A lone tryptophan stands out in the binding site of this target, a PAS fold-4 domain-containing protein from unclassified Betaproteobacteria. It shares a set of β-strands with phenylalanines, isoleucines and a few polar residues. All structures and binding effects here come from computation rather than measurement, and may be mistaken.

Target sequence: MPILIVDTEGTLIFYNDPAEVILDQRFEETGEMPADEWSGLFAVADEARNPIAQEDRPMMMALSERKPFSRTVWMRCSHREWRHVSITAFPLVGEGGQFLGAQMIFWEV

Starting nanobody: QVQLQESGGGLVQAGSSLRLACAATGSTFIFDIMGWYRQAPGKQRGMVAIIPSDGTAEYADSVKGRFTISRDNAKNTVYLQMNSLKPEDTATYYCHAHKVNIRRKVVRLDEYWGQGTQVTVSS

Modelled complex:
């Protein structure tokens, strides 16, 4: 299952091996990335192929609203082909209710 | 040690229903996500349904309206109600769970898989 994890600032702090297949990048090579850097690697569009603004993408909405968001989108990394993916993003909350960031799962549909 | 144990698989006719259950033992925490995946022979393992701890379920398009995932956090158990089964639903169904831990700026993703339960749907 592909997984991305961001901190409270939106910095990408982890993604797993299955996510590397979809994103066509290895976490061991990229490491942590600020929100504007990693979000800039992707183009994201709705079902009608209209671009989705960065602040409206599921991960950013989960961070800003601290609620789960799910959406099916078209997604492309760099110069690769578009992939039709379903995304679910939701907040990471620690033991005392502390907001820690967000995680996102996605799969090609 | 955390172990996931599936139950409820079997051989049924098309149009029938089955209910899968997956119990997690050896854990005192609530998983961030529990879910069901399936793999038919010669195919890649694919997501069927997932449910985060807040109860918002997501489904593969091929099962929407027919399958319902639910979880009981007190029993550490996830269920898949499969209605209107079709021959193309034939697969090994795997329970999956994961937990994200962040300690001292280190992210640890702990993933767990069951051994799988066979679902066979005959025409």
């Amino acid at each position: 299952m592909p997984i991305l994890i961001v901190d409270t600032e939106g910095t990408l702090i982890f993604y797993n091996d299955p996510a590397e297949v979809i994103l066509d990048q290895r976490f061991e090579e990229t490491g942590e990335m600020p929100a504007d850097e990693w979000s800039g690697l992707f183009a994201v569009a709705d079902e009608a192929r209209n671009p989705i603004a960065q602040e409206d993408r599921p991960m950013m909405m989960a961070l800003s609203e601290r609620k789960p968001f799910s959406r099916t989108v078209w997604m492309r990394c760099s110069h690769r082909e578009w992939r039709h993916v379903s995304i679910t993003a939701f907040p990471l909350v620690g033991e005392g209710g502390q907001f820690l960031g967000a995680q996102m799962i996605f799969w090609e549909v | 040690q955390v172990q996931l144990q599936e139950s409820g698989g079997g051989l049924v006719q098309a149009g029938s229903s089955l209910r899968l259950a997956c119990a997690a033992t050896g854990s005192t925490f609530i998983f961030d996500i529990m879910g069901w995946y399936r793999q038919a022979p010669g195919k890649q393992r694919g997501m069927v349904a997932i449910i985060p701890s807040d109860g918002t379920a997501e489904y593969a398009d091929s099962v929407k309206g027919r399958f319902t995932i639910s979880r009981d956090n007190a029993k550490n158990t996830v269920y898949l109600q499969m209605n209107s089964l079709k021959p193309e639903d034939t697969a090994t169904y795997y329970c999956h769970a994961h937990k994200v831990n962040i300690r001292r700026k280190v992210v640890r993703l702990d993933e767990y898989w069951g051994q799988g339960t066979q679902v066979t749907v005959s025409s």

Numbering runs sequentially along each chain, without an antibody scheme. Initially, the binder's CDR1 and CDR2 meet the target around Phe90, framework Met47 rests on target Trp107, and CDR3 covers the patch around target Phe14. Each round alters the incumbent, the best design so far, and is compared with it.

What does I102D do in the binder's CDR3?

Prediction: The predicted effect is negative. Ile102 only grazes target Ile13, Leu92 and Leu100, but these hydrophobic neighbours probably make a poor setting for a carboxylate. The variant cannot be reliably placed on the target, so its contacts are unknown.

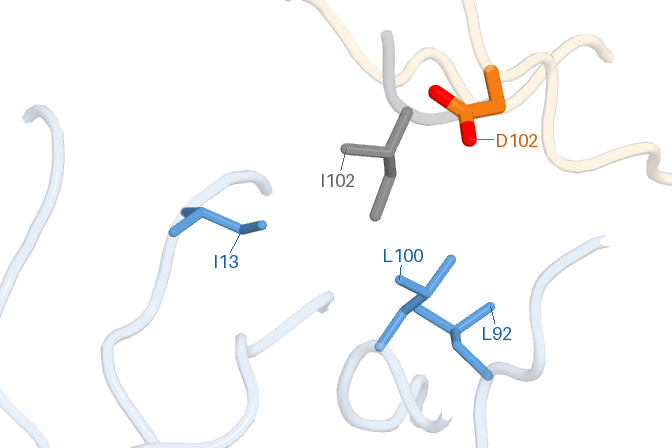
I102D is overlaid on the incumbent's pose, with the old side chain gray, the new one orange, and target Ile13, Leu92 and Leu100 blue. Throughout, dashed lines are the polar contacts of just the one model drawn; only those that persist from model to model count as bonds in the text.

How does P52Y fare in CDR2?

Prediction: Predicted affinity decreases sharply. Pro52 lies against target Phe90, and the tyrosine variant has no dependable binding geometry. The large, rigid aromatic ring may not fit this space.

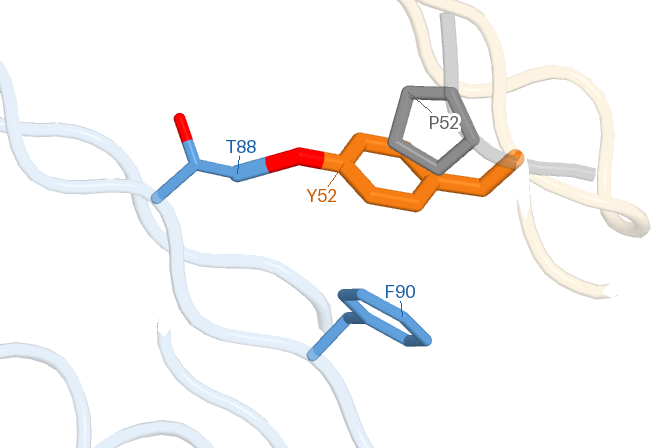
P52Y is shown with target Thr88 and Phe90.

What follows from L109D in CDR3?

Prediction: The predicted effect is strongly negative. Leu109 nestles against target Ile3 and Phe14. The new contacts are uncertain, but aspartate presumably gives up that packing and brings charge to a nonpolar patch.

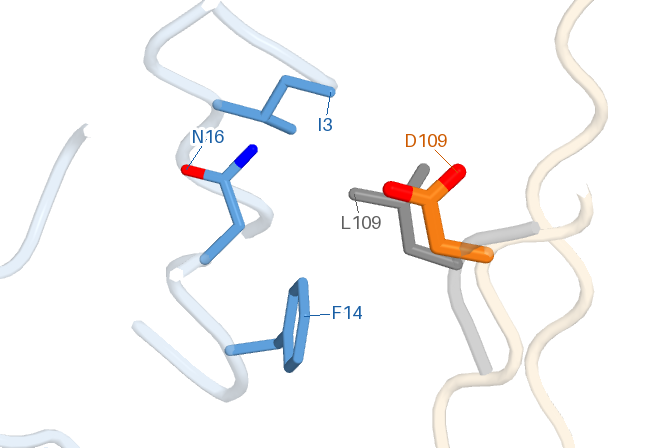
L109D appears beside target Ile3, Phe14 and Asn16.

What happens with I50Q/Y59M/E111S, spanning CDR2 and CDR3?

Prediction: Predicted affinity decreases greatly. Ile50 contacts target Thr88 and Ile105, Tyr59 has no consistent partner, and Glu111 skims target Met1, Ile3 and Asn16. Making position 50 polar is a plausible cause, but no clear complex emerges and the substitutions cannot be separated.

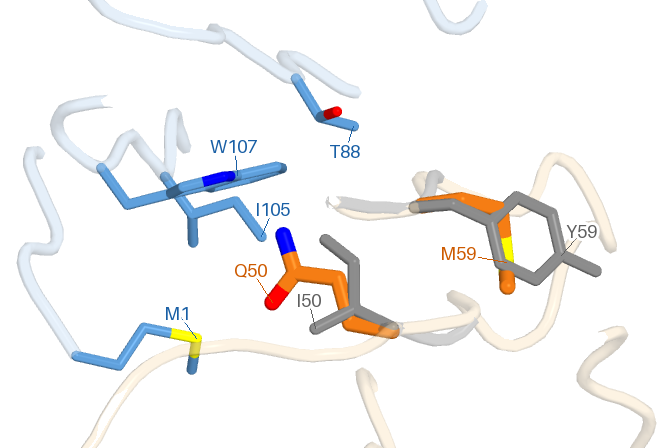
I50Q/Y59M is overlaid on the incumbent's pose, with target Met1, Thr88, Ile105 and Trp107.

How does the charge reversal D32K in CDR1 play out?

Prediction: A large negative effect is predicted. Asp32 only brushes target Phe90 and Gln103, and the variant's placement is unresolved. Such light contacts do not explain the size of the loss.

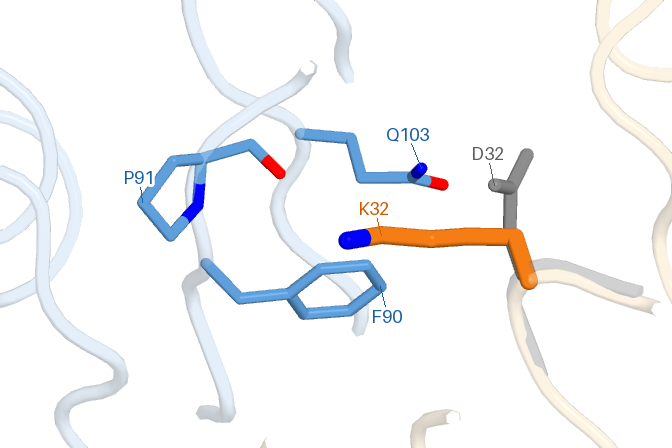
D32K is superimposed on the incumbent's pose near target Phe90, Pro91 and Gln103.

What about D32S at the same position?

Prediction: Predicted affinity decreases, though less than with lysine. Whether serine keeps the light contacts with target Phe90 and Gln103 is unclear. The two rounds suggest that aspartate's charge or shape matters here.

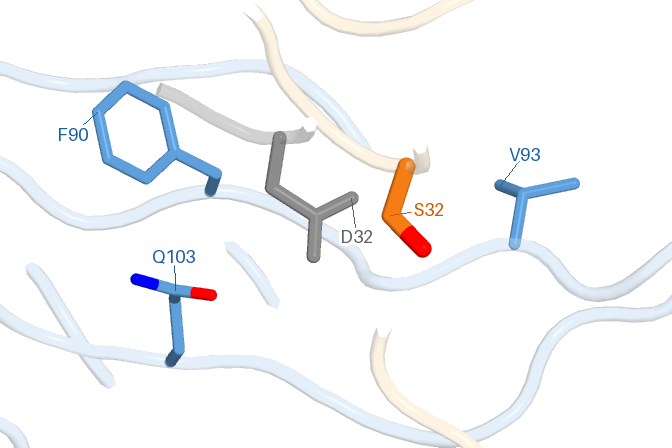
D32S is drawn with target Phe90, Val93 and Gln103.

What does L109K do in CDR3?

Prediction: The predicted effect is negative. No trustworthy arrangement replaces leucine's packing against target Ile3 and Phe14. Both charges now lose here, lysine less severely, perhaps because its long hydrocarbon stem partly mimics leucine.

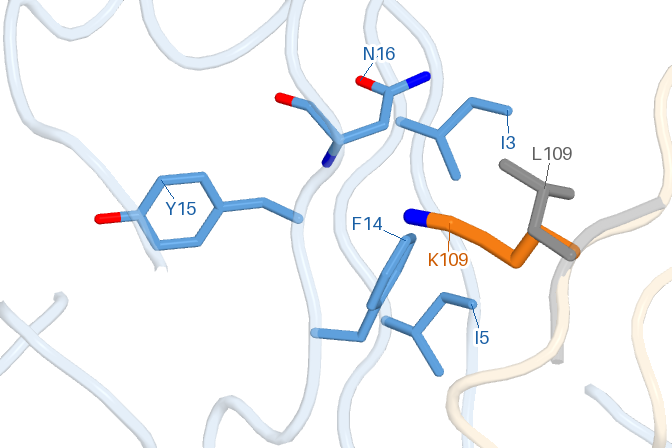
L109K is overlaid on the incumbent's pose beside target Ile3, Ile5, Phe14, Tyr15 and Asn16.

How does D54M/I102A/V107W, in CDR2 and CDR3, compare?

Prediction: Predicted affinity decreases. Asp54 hardly reaches target Pro68, Ile102 grazes its hydrophobic patch, and Val107 sits on target Ile13 and Phe14. Alanine may be too short or tryptophan too bulky, but the variant's geometry is uncertain and neither is tested alone.

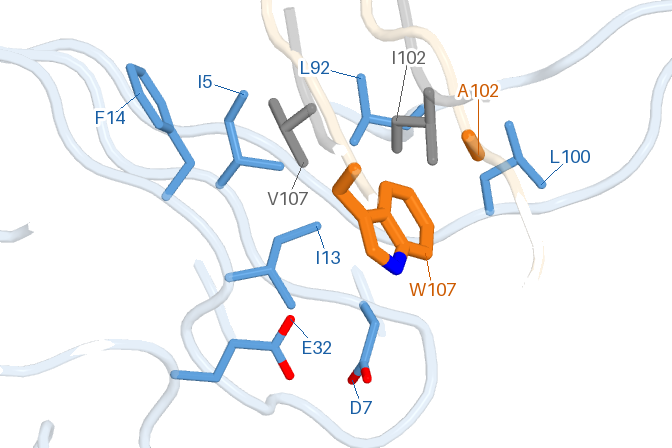
I102A/V107W is shown among target residues including Ile13, Phe14, Leu92 and Leu100.

What comes of L109M in CDR3?

Prediction: A negative effect is predicted. Methionine is nonpolar like leucine, yet the variant finds no convincing fit. Target Ile3 and Phe14 may prefer a branched side chain to a flexible, linear one. The starting design remains the incumbent.

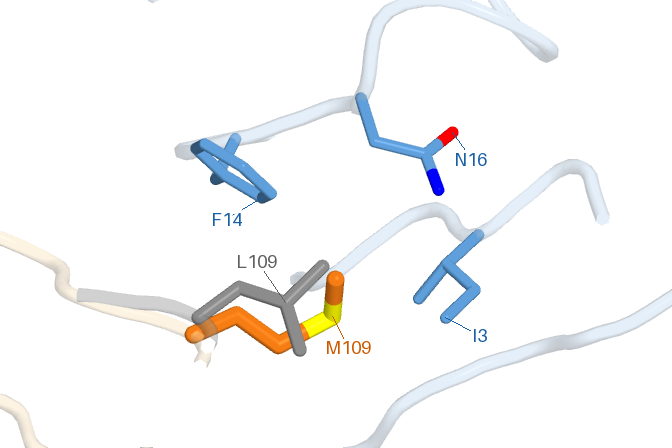
L109M appears with target Ile3, Phe14 and Asn16.

What happens with I50F/K105R, in CDR2 and CDR3?

Prediction: Predicted affinity increases, and this variant becomes the incumbent. Phe50 keeps isoleucine's contacts with target Thr88 and Ile105 and adds Met1 and Trp107, although binder Tyr37 loses touch with target Met1. Where Lys105 has no steady partner, Arg105 forms salt bridges with target Asp7 and Glu32. The broader aromatic surface, the guanidinium group's ability to bridge carboxylates, or both could account for the gain.

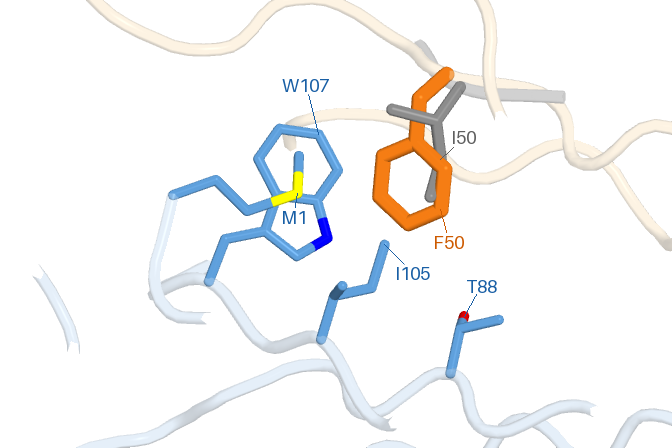
I50F is drawn with target Met1, Thr88, Ile105 and Trp107.

How does P52L/E58R/L109I fare across the same loops?

Prediction: The predicted effect is positive, and all three substitutions carry forward. Leu52 retains target Phe90 and also reaches Pro68. Arg58 preserves glutamate's hydrogen bond to target Ser70 and its contact with Trp107, and now leans on Ser70 too. Ile109, branched like leucine, holds target Ile3 and Phe14, while binder Phe50 lets go of Met1. The added packing may help, but no single substitution can take credit.

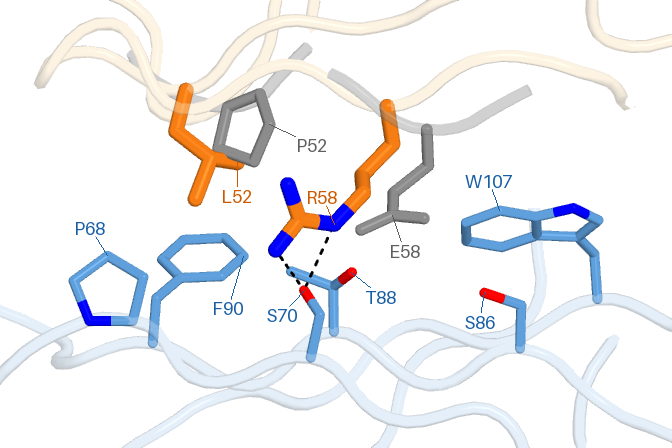
P52L/E58R is shown with target residues including Pro68, Ser70, Phe90 and Trp107.

What does I102L do in CDR3?

Prediction: Predicted affinity increases, so Leu102 joins the incumbent. Isoleucine's glancing contacts with target Ile13, Leu92 and Leu100 become proper packing. Leucine is the same size but branches farther from the backbone, which probably brings its methyl groups closer to this patch.

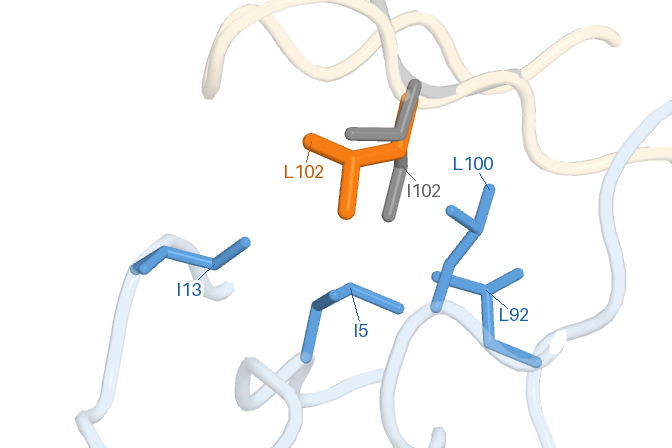
I102L appears beside target Ile5, Ile13, Leu92 and Leu100.

What follows from R104N, farther along CDR3?

Prediction: Predicted affinity is essentially unchanged, and the incumbent keeps Arg104. Neither side chain consistently touches the target, which probably explains the indifference.

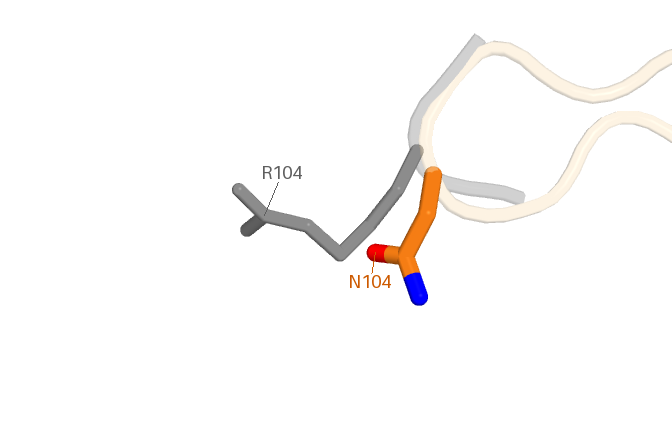
R104N is shown with no target residue near enough to draw.

How does T56L/V100Q/R103Y, in CDR2 and CDR3, play out?

Prediction: The predicted effect is strongly negative. In the incumbent, Thr56 rests on target Pro68, Val100 contacts target Ile5, Leu92 and Gln103, and Arg103 forms a salt bridge with target Glu95. The variant cannot be positioned with confidence. A polar amide in valine's largely nonpolar seat could be costly, as could removing the salt bridge.

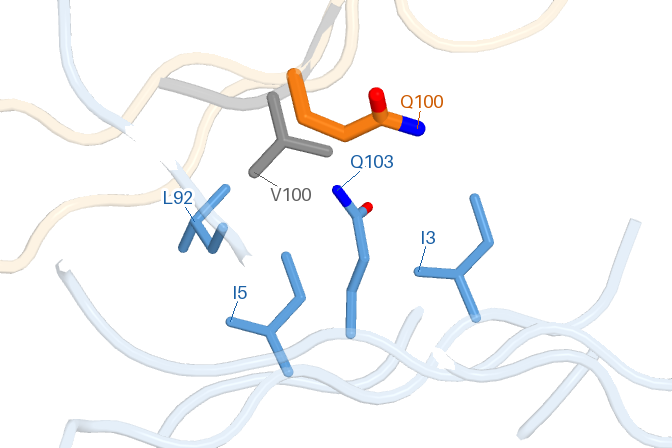
V100Q is drawn with target Ile3, Ile5, Leu92 and Gln103.

What comes of R58L in CDR2?

Prediction: The predicted effect is about neutral, so Arg58 stays. Leucine trades the hydrogen bond and packing at target Ser70 for contacts with Thr88 and Trp107, while binder Phe50 loses Thr88. The gains and losses appear to cancel.

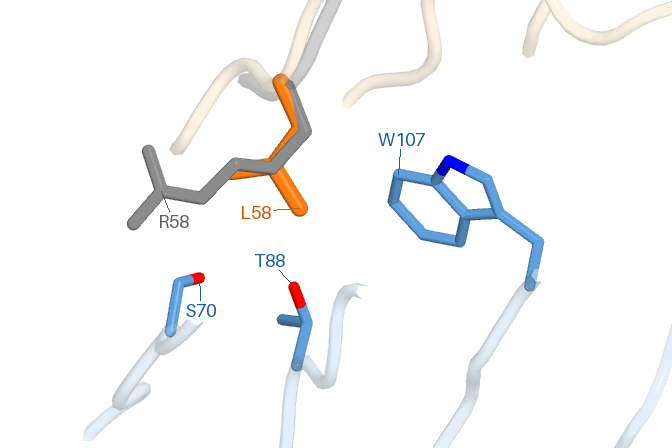
R58L appears with target Ser70, Thr88 and Trp107.

What happens with D32S/D54Y/V107G, one in each CDR?

Prediction: Predicted affinity decreases steeply. Asp32 by now hydrogen-bonds to target Gln103, Asp54 skims target Pro68, and Val107 covers target Ile5, Ile13 and Phe14. The new interface is undetermined, but glycine has no side chain to replace valine's. Since D32S alone is unfavorable in the starting design, the blame may be shared.

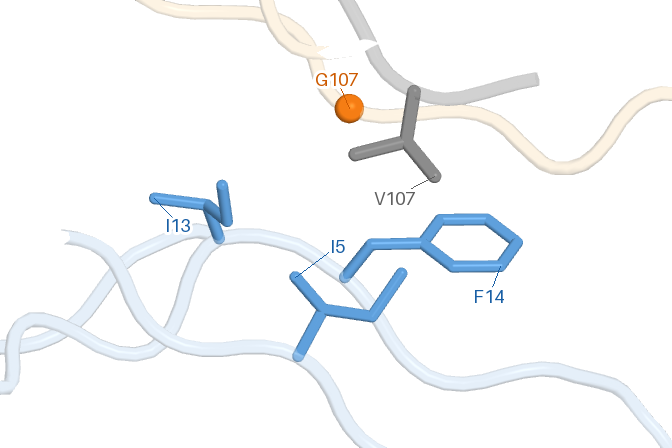
V107G is shown beside target Ile5, Ile13 and Phe14.

How does I33V fare in CDR1?

Prediction: A positive effect is predicted, and Val33 enters the incumbent. Though one carbon smaller, it keeps isoleucine's contacts with target Phe90 and Ile105. Elsewhere, binder Glu111 gains a hydrogen bond to the backbone of target Met1. The binder may settle differently, but the local contacts alone do not explain the gain.

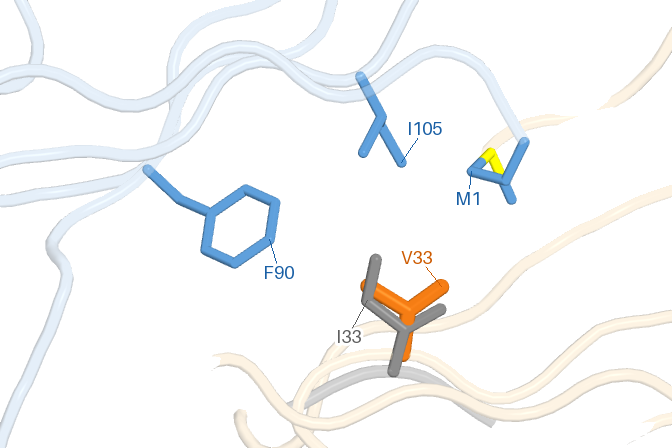
I33V is drawn with target Met1, Phe90 and Ile105.

What does D32E/H98K/E111D do across CDR1 and CDR3?

Prediction: Predicted affinity decreases greatly, and the incumbent stands. Glu32 and Lys98 both preserve hydrogen bonds to target Gln103, and Lys98 adds target Met1 to histidine's contact with Ile3. However, the shorter Asp111 loses the backbone bond to target Met1, and binder Val100 parts from Gln103. These losses, or lysine's charge beside nonpolar residues, may be responsible.

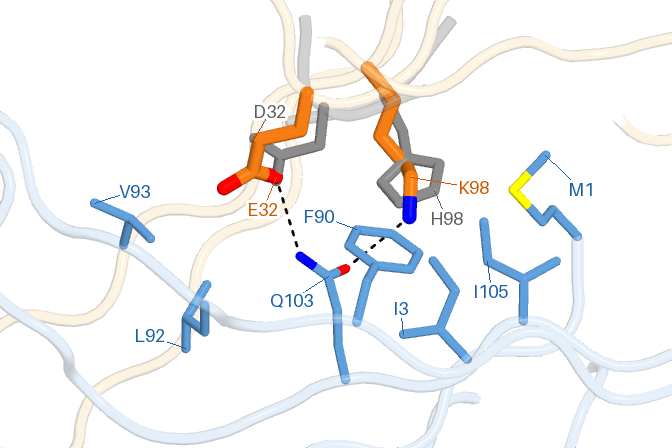
D32E/H98K appears among target residues including Met1, Ile3, Phe90 and Gln103.

The best design overall carries I33V/I50F/P52L/E58R/I102L/K105R/L109I. Its predicted affinity is far higher than the starting design's, and its interface is modelled with confidence.

Final sequence: QVQLQESGGGLVQAGSSLRLACAATGSTFIFDVMGWYRQAPGKQRGMVAFILSDGTARYADSVKGRFTISRDNAKNTVYLQMNSLKPEDTATYYCHAHKVNLRRRVVRIDEYWGQGTQVTVSS

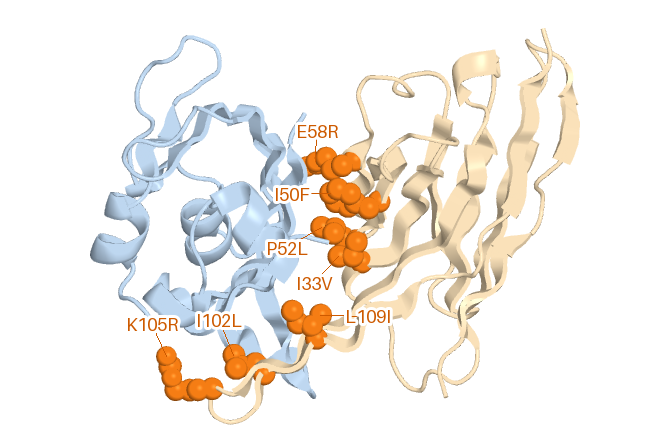
The final complex shows the target in pale blue and the binder in pale orange, with side chains that differ from the start as orange spheres.

The predictions favor a binder that covers this target's strands with closely fitted hydrophobic side chains. In CDR3, branched aliphatic residues at 100, 102, 107 and 109 cover target Ile3, Ile5, Ile13, Phe14, Leu92 and Leu100. Binder Val33 and Leu52 meet target Phe90, while Met47 and the aromatic Phe50 meet target Trp107. Leu102 and Val33 have the clearest support, because each improves the prediction on its own.

Polar contacts complete the favored interface: binder Asp32 and His98 with target Gln103, Arg105 with target Asp7 and Glu32, and Glu111 with the backbone of target Met1. Binder positions 58 and 104 allow some latitude. The predictions argue against aspartate at 102, charge or methionine at 109, tyrosine at 52, and lysine or serine at 32. Glutamine at 50 or 100 and drastic size changes at 107 also look risky, though that evidence comes only from combined substitutions.